# Fitting a minibinder to an aminoglycoside phosphotransferase domain

A surface that mixes arginines, aspartates, methionines and exposed backbone poses an awkward chemical problem. A binder gains by covering the greasy parts, but every polar group it takes away from water needs a new partner. Our target, an aminoglycoside phosphotransferase domain-containing protein from Streptosporangiales, presents such a surface to a 71-residue minibinder with three helices.

Target sequence: MFAVTVQEEIPLLGGDVTDGVVRVGDTVRRPVRPSTRSVHALLRHLEEAGFDGAPRVVGLDAQGREILTYVDGDSAAMPLAAYATTDESLAALAKLLRRFHDASASFVPPPQAVWEAGSNDDAVPEVIGHCDVNLDNVIFRDGLPAALIDFDLARPTTRLFDVVTTLRHWAPIADPLDLDPLQRSLEVGPRLRLFCDAYGLAPRERRRLLDLARLRFDRSYHVMRTRATTTGGGWARMWAGGAGARIRRACAWLETNQDELHAHLI

Starting binder: GDMWDKFMNSVLDTLFNKLDGDDDEDDAGLSDDQDDAKLEEFMFQMLNKKAKFMTPEEVEDVKRRIDELFA

Predicted structure:
Amino acid sequence: MFAVTVQEEIPLLGGDVTDGVVRVGDTVRRPVRPSTRSVHALLRHLEEAGFDGAPRVVGLDAQGREILTYVDGDSAAMPLAAYATTDESLAALAKLLRRFHDASASFVPPPQAVWEAGSNDDAVPEVIGHCDVNLDNVIFRDGLPAALIDFDLARPTTRLFDVVTTLRHWAPIADPLDLDPLQRSLEVGPRLRLFCDAYGLAPRERRRLLDLARLRFDRSYHVMRTRATTTGGGWARMWAGGAGARIRRACAWLETNQDELHAHLI
Amino acid sequence: GDMWDKFMNSVLDTLFNKLDGDDDEDDAGLSDDQDDAKLEEFMFQMLNKKAKFMTPEEVEDVKRRIDELFA
Repeated sequence: MFAVTVQEEIPLLGGDVTDGVVRVGDTVRRPVRPSTRSVHALLRHLEEAGFDGAPRVVGLDAQGREILTYVDGDSAAMPLAAYATTDESLAALAKLLRRFHDASASFVPPPQAVWEAGSNDDAVPEVIGHCDVNLDNVIFRDGLPAALIDFDLARPTTRLFDVVTTLRHWAPIADPLDLDPLQRSLEVGPRLRLFCDAYGLAPRERRRLLDLARLRFDRSYHVMRTRATTTGGGWARMWAGGAGARIRRACAWLETNQDELHAHLI
Repeated sequence: GDMWDKFMNSVLDTLFNKLDGDDDEDDAGLSDDQDDAKLEEFMFQMLNKKAKFMTPEEVEDVKRRIDELFA
């Protein structure tokens, strides 16, 4: 049932590039994808389970766009905010992610659920993970993580995979040359340990963590290089323009530092 | 410039999360035009998500640079 006639739409950004996402009062409108129904089922389950750190589903509008609640707070990206780099915020993110995973673990997907394909763990899935907990997708209130947004890449996965994906951005696990200046001074080893302690990650999982990170970098690198060399055009220009070097630096950095970082986890 | 580099870092970060290994031969069979069109669409979707953190001038610069990649 449409509870709303056409209301004044306030673009989240101006001009033609904003046609995809708009804010209407306390809600946002977004284009649907094949996975949207499955993600909505997950989001409704999270609400029923008492997880308060995600958008809520309102429905679909007359144009067929999804309607989600607007999650109030600040994104800490572009520019990166200093409060997003503290040990306190990292620990709070770990606890938020753990609460999300605990709520997600009891979800029974509907028949014929469709999820966005993506990189994954080879182990048997335990949850529907977010799979994209990057700097843009965490909403802060009073300088601490309060919610996750943008579940477009959500899919069946392991808790550890979602932890690795998160730590890639937040520890971070990346070459310092490619990091925001605010992140370059962070001591990654101690931060990996802090996150794992706050999340409550078991020793068995900690022992696998960096091997899984390595596997993900290797798989993503091979896919991107293959597309850059076989597709041509924009992929090749993006690769040659710096993307390839950045990915190679990330892989090399992890290979060089893995033993030292692992020592902090065991 | 500086905003473009930050935007590209975000694109690459999400592509890392999105792309599988190369054992998916069905995807490997896509034509050059289909792969570029999908990447271009993805980059404009990313711009739509990020533009709230940009000035109108920065949005237009990023849009122009995306167009140049696919010219």

All the structures and binding outcomes here come from computation, and none has been measured. Each mutant is compared with the baseline, the best design up to that point, and substitutions are always in the binder.

## 1. F16->E

F16, in helix 1, rests against target R168, F217 and S220. With glutamate there, the binder is predicted to bind far more strongly than the starting design.

E16 forms salt bridges with target R168, R216 and R246, while binder D13 gives up its bridge to R168. A carboxylate probably suits this arginine cluster much better than an uncharged ring does. E16 joins the baseline.

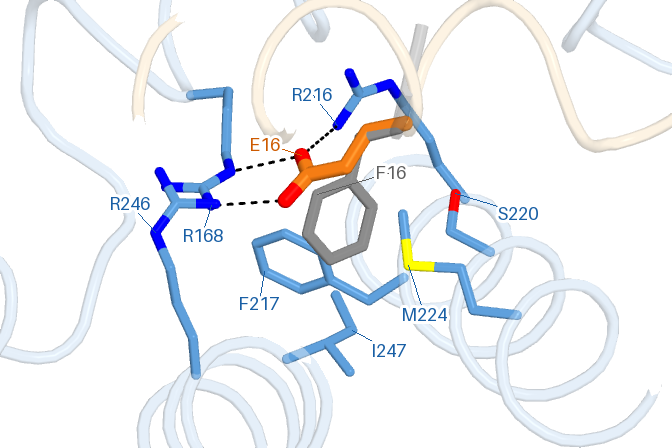
F16->E near target R168, R216, F217 and R246, with the old side chain gray, the new one orange and target residues blue. These views use one predicted model apiece and draw its polar contacts as dashes; the text follows the consensus of the predictions, so the two can differ.

## 2. D20->N

D20, in the loop after helix 1, only grazes target S119 and V223. Grafting asparagine onto the baseline loosens its predicted grip.

N20 remains just as peripheral, and binder L19 gains a backbone hydrogen bond with target S119. These contacts do not explain the loss.

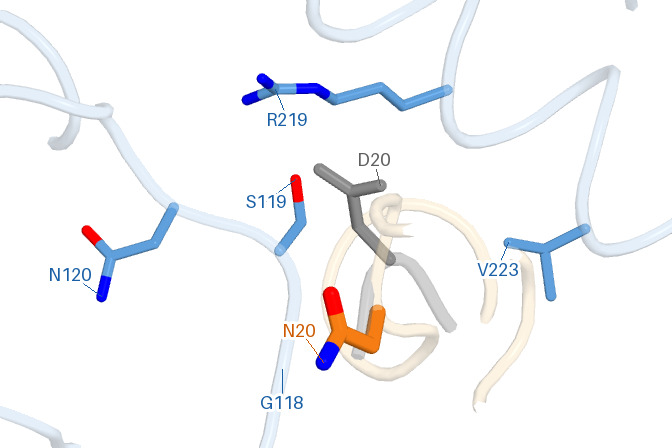
D20->N beside target G118, S119 and V223.

## 3. L39->Y and N48->R

In helix 2, L39 lies against target W235 and M238, while N48 skims the target loop around T18. The pair is expected to weaken binding greatly.

The binder shifts, Y39 meets target W115 and P156 instead, and R48 finds no lasting partner. Binder L15 also loses target M238. The larger side chains may not fit the original arrangement, but this mutant cannot separate their effects.

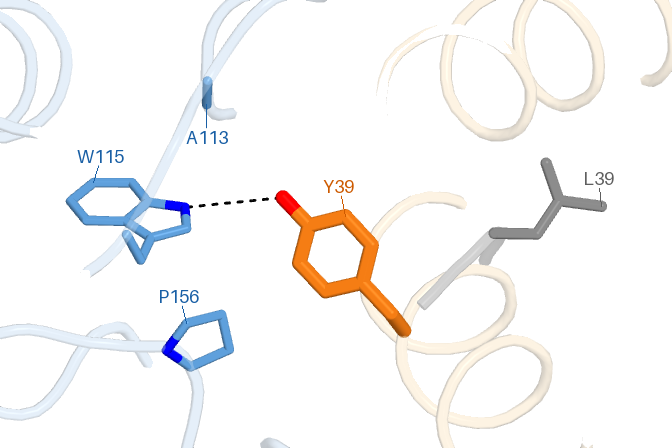
L39->Y near target W115 and P156, with the old binder laid onto the new pose.

## 4. F44->D and F70->D

F44 in helix 2 touches target V17, and F70 in helix 3 touches target G234. With both replaced by aspartate, the binder's modelled hold loosens.

The binder sits differently, and neither aspartate keeps a consistent contact. Trading nonpolar contacts for unpaired charges is a plausible cause, though either substitution could dominate.

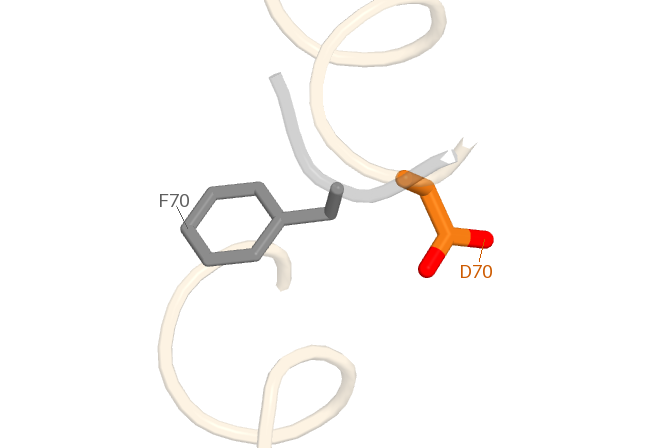
F70->D, with the old binder laid onto the new pose and no target residue close enough to draw.

## 5. D27->W

D27 sits in the loop between helices 1 and 2, with no persistent target contact. The computed binding call for tryptophan is a loss.

W27 leans on target R227, but binder F44 loses target V17. The new contact may not repay that loss or the removal of a negative charge near an arginine.

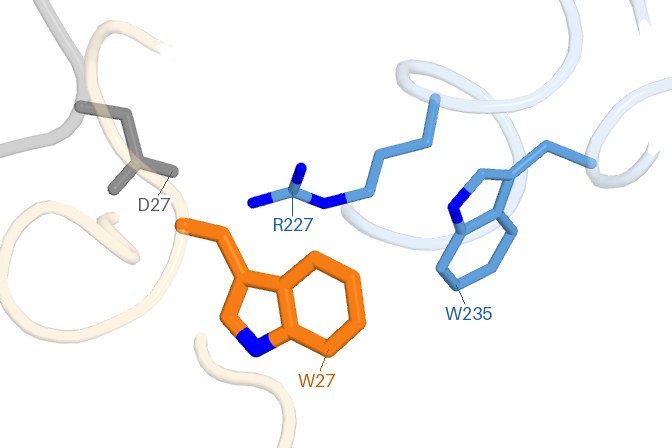
D27->W near target R227 and W235, with the old binder laid onto the new pose.

## 6. D36->E and N48->D

D36, in helix 2, touches target G233 and hydrogen-bonds to the backbone of G234 and W235. Binder N48 brushes the target's T18 loop. Carrying both substitutions, the binder forms a predicted interaction that roughly matches the baseline's.

E36 keeps those hydrogen bonds, and D48 adds bonding to target T18. The new polar contacts may only repay the cost of shedding water. Neither substitution is kept.

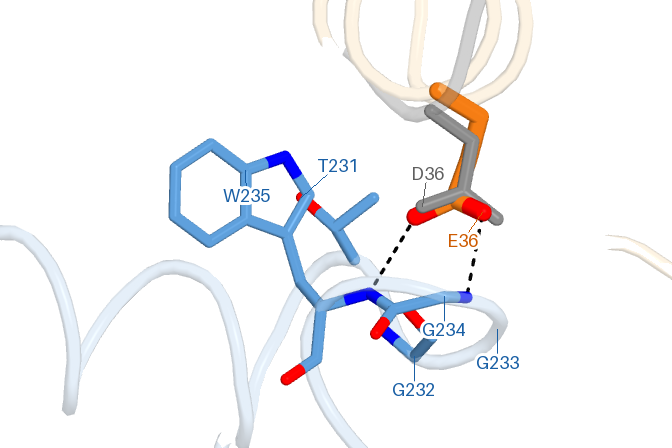
D36->E beside the target stretch from T231 to W235.

## 7. N17->T and N48->Y

N17, in helix 1, hydrogen-bonds with target S119, C131, D132, R155 and R216, whereas binder N48 makes only glancing contacts. This mutant is predicted to bind more weakly than the baseline.

T17 preserves much of the network but loses the hydrogen bonds to target D132 and R216. Y48 settles against target L13 and D19. Threonine's shorter reach may be the problem, although a cost from Y48 cannot be excluded.

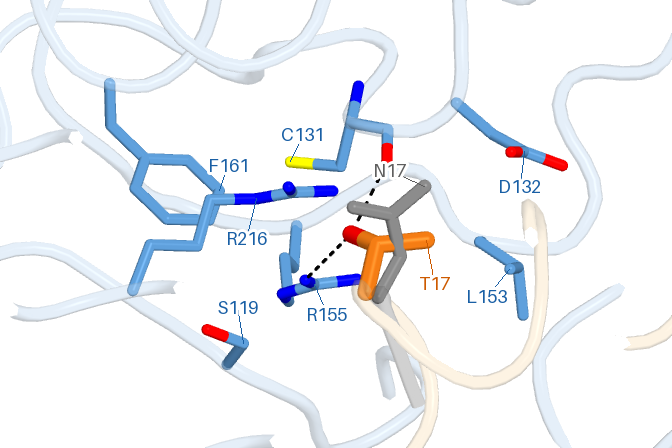
N17->T among target S119, C131, D132, R155 and R216.

## 8. D20->A

D20 makes only light contact with target S119 and V223. Trimming it to alanine leaves the modelled grip about unchanged.

A20 rests against target S119. The carboxylate appears dispensable, but with no clear gain, the baseline keeps D20.

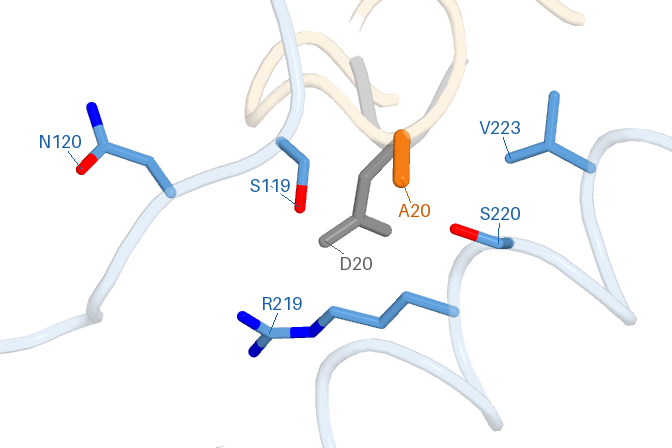
D20->A near target S119, R219 and V223.

## 9. D20->G and D35->L

D20 skirts target S119 and V223, while D35 in helix 2 hydrogen-bonds to target T231 and, through its backbone, W235. Together, the substitutions are expected to improve binding.

L35 now lies against target T231. G20 itself touches little, but binder D23 and D24 reach target A117 and V223, respectively. Glycine may let the loop settle closer, and leucine may add useful nonpolar surface. Neither is tested alone, and both enter the baseline.

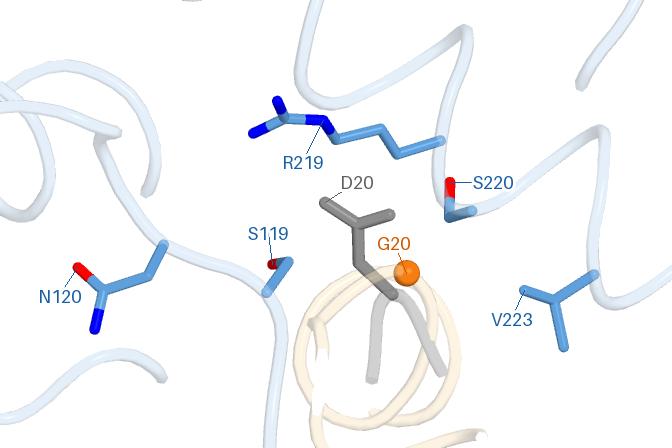
D20->G near target S119, R219, S220 and V223.

## 10. L19->V

L19, just past helix 1, nestles against target V223, M224 and W235. With valine in its place, the predicted hold stays about the same.

V19 contacts target S220, V223 and M224, while binder L15 picks up target M224 and W235. That neighbor may compensate for the smaller side chain. The baseline retains L19.

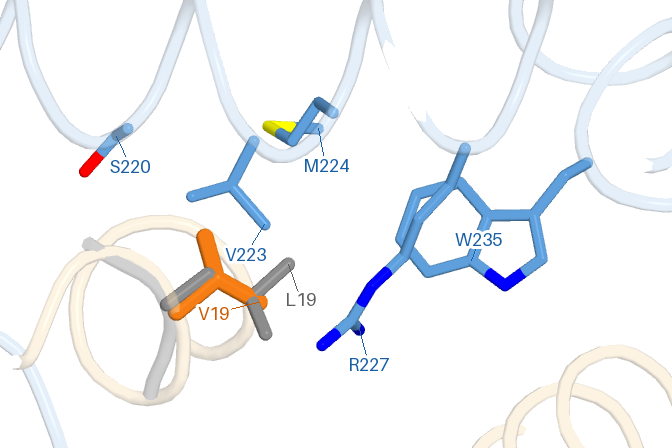
L19->V beside target S220, V223, M224 and W235.

## 11. D36->N

D36 meets target G233 and the backbone of G234 and W235. The computed binding call for asparagine is a gain.

N36 keeps those contacts and adds a hydrogen bond to the backbone of target G232. An amide can donate hydrogen bonds as well as accept them, which may explain why it suits this stretch better than a carboxylate. N36 is carried forward.

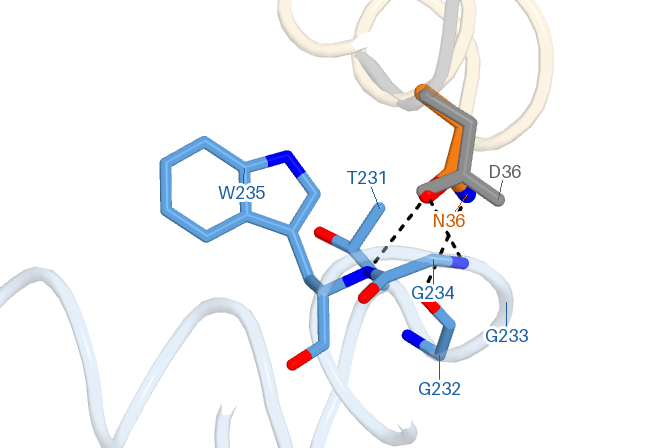
D36->N alongside target G232, G233, G234 and W235.

## 12. E16->Y and L39->V

E16 pairs with target R168, R216 and R246, and L39 covers target W235 and M238. With both substitutions, the modelled interaction is far weaker than the baseline's.

Y16 touches a broad patch including target F217, M224 and I247, but the salt bridges are gone. V39 no longer reaches target M238. Lost charge pairing is a likely cause, possibly compounded by the smaller residue at 39.

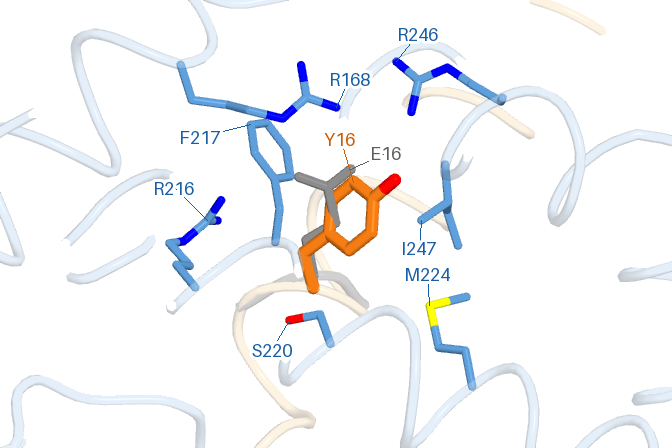
E16->Y among target R168, R216, F217, M224, R246 and I247.

## 13. E16->L

Here E16, the partner of target R168, R216 and R246, changes alone. The leucine mutant is predicted to bind far more weakly than the baseline.

L16 sits against target R168 and F217, and binder D13 regains its bridge to R168, apparently a poor replacement. As with phenylalanine and tyrosine, nonpolar contact seems unable to stand in for a charge here.

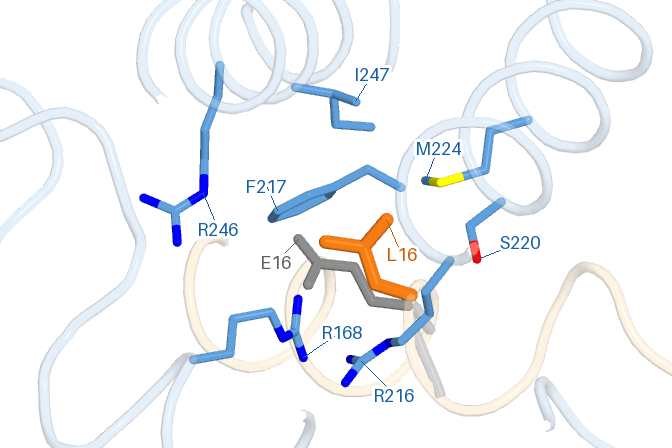
E16->L near target R168, R216, F217 and R246.

## 14. D13->N

D13, in helix 1, touches target H169 and forms a salt bridge with R246. Putting asparagine into the baseline leaves its predicted grip essentially unchanged.

N13 still touches target H169 and now hydrogen-bonds to R246. Charge may matter less here because binder E16 already pairs with that arginine. D13 stays.

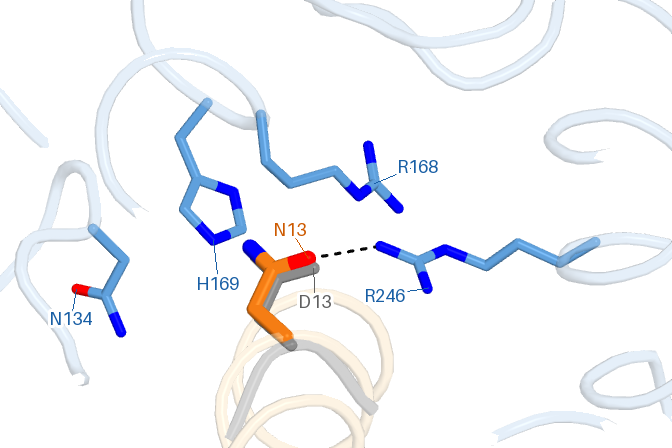
D13->N beside target R168, H169 and R246.

## 15. L39->Y

L39 occupies the nonpolar patch formed by target W235 and M238. Tyrosine on its own is expected to weaken binding.

Y39 keeps target W235 and hydrogen-bonds to R227 but loses M238, while binder L19 loses target M224. Every replacement tried at 39 gives up the M238 contact, suggesting that leucine's shape suits this patch.

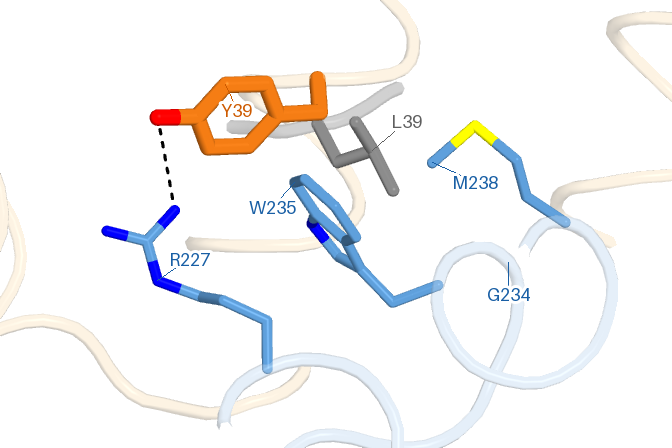
L39->Y near target R227, W235 and M238.

## 16. D13->N and K50->V

D13 contacts target H169 and R246, and K50 in helix 2 forms a salt bridge with target D136. With both substitutions present, the computed hold loosens sharply.

N13 has no stable partner, V50 touches target V124 instead, and binder K18 loses its bridge to target E116. Because D13->N alone is about neutral, removing the lysine is the likely cause, though the substitutions could interact.

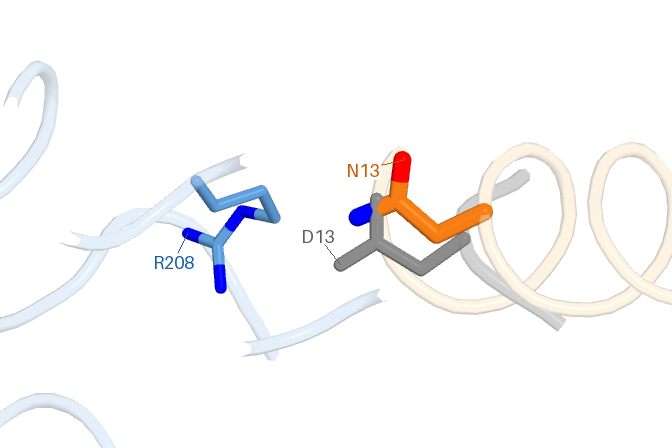
D13->N near target R208, with the old binder laid onto the new pose.

## 17. D32->P and F70->N

D32, in helix 2, rests on target T231, and F70 lies against target G234. The predicted binding call for this pair is a loss.

P32 still touches target T231, but binder L35 loses target R227 and T231, and N70 only brushes target G234 and R237. Proline may disturb the helix, or the aromatic ring may be missed, and the two effects are not separated.

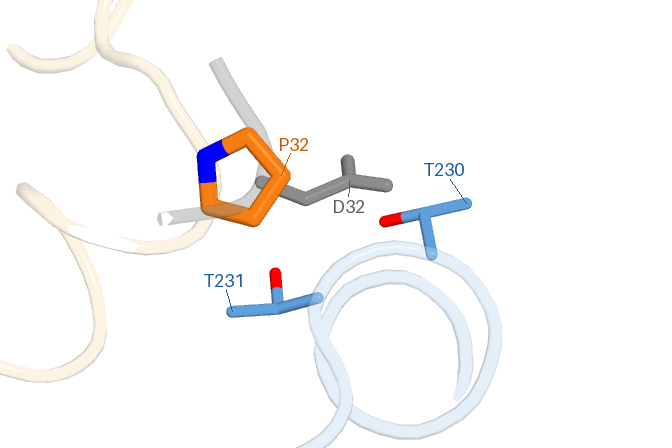
D32->P beside target T230 and T231.

## What this target wants

The best design is mutant 11, which carries F16->E, D20->G, D35->L and D36->N. It is predicted to bind far more strongly than the start, with a confidently modelled interface.

Final binder: GDMWDKFMNSVLDTLENKLGGDDDEDDAGLSDDQLNAKLEEFMFQMLNKKAKFMTPEEVEDVKRRIDELFA

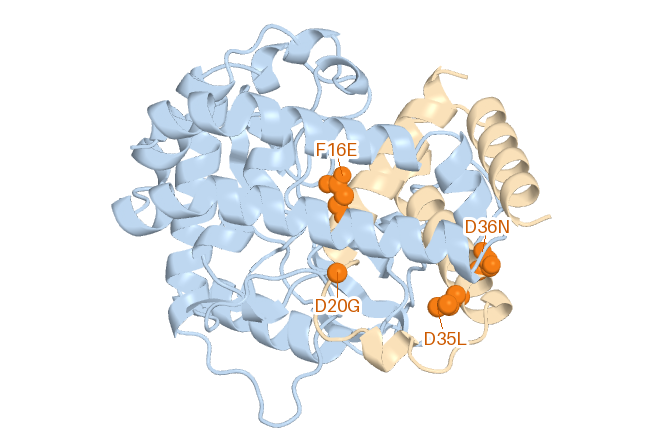
The whole final complex, with the target pale blue, the binder pale orange and side chains that differ from the start as orange spheres.

Above all, the predictions favor glutamate at binder position 16, facing target R168, R216 and R246. They also favor asparagine at 36, against the target's glycine-rich backbone, and leucine at 39, over target W235 and M238. Glycine at 20 and leucine at 35 are favored as a pair.

Double mutants suggest, less directly, keeping the binder's K50 for its salt bridge to target D136, N17 for its hydrogen bonds, and F44 and F70 for nonpolar contact. There is more freedom at 13, 19 and 20, where asparagine, valine and alanine, respectively, make little predicted difference on their own.

The predictions disfavor uncharged, greasy side chains at 16, tyrosine at 39, tryptophan at 27 and asparagine at 20. Several of these make new contacts and still fare worse, so the better guide is whether a side chain matches the charge, shape and hydrogen bonding of the patch it faces.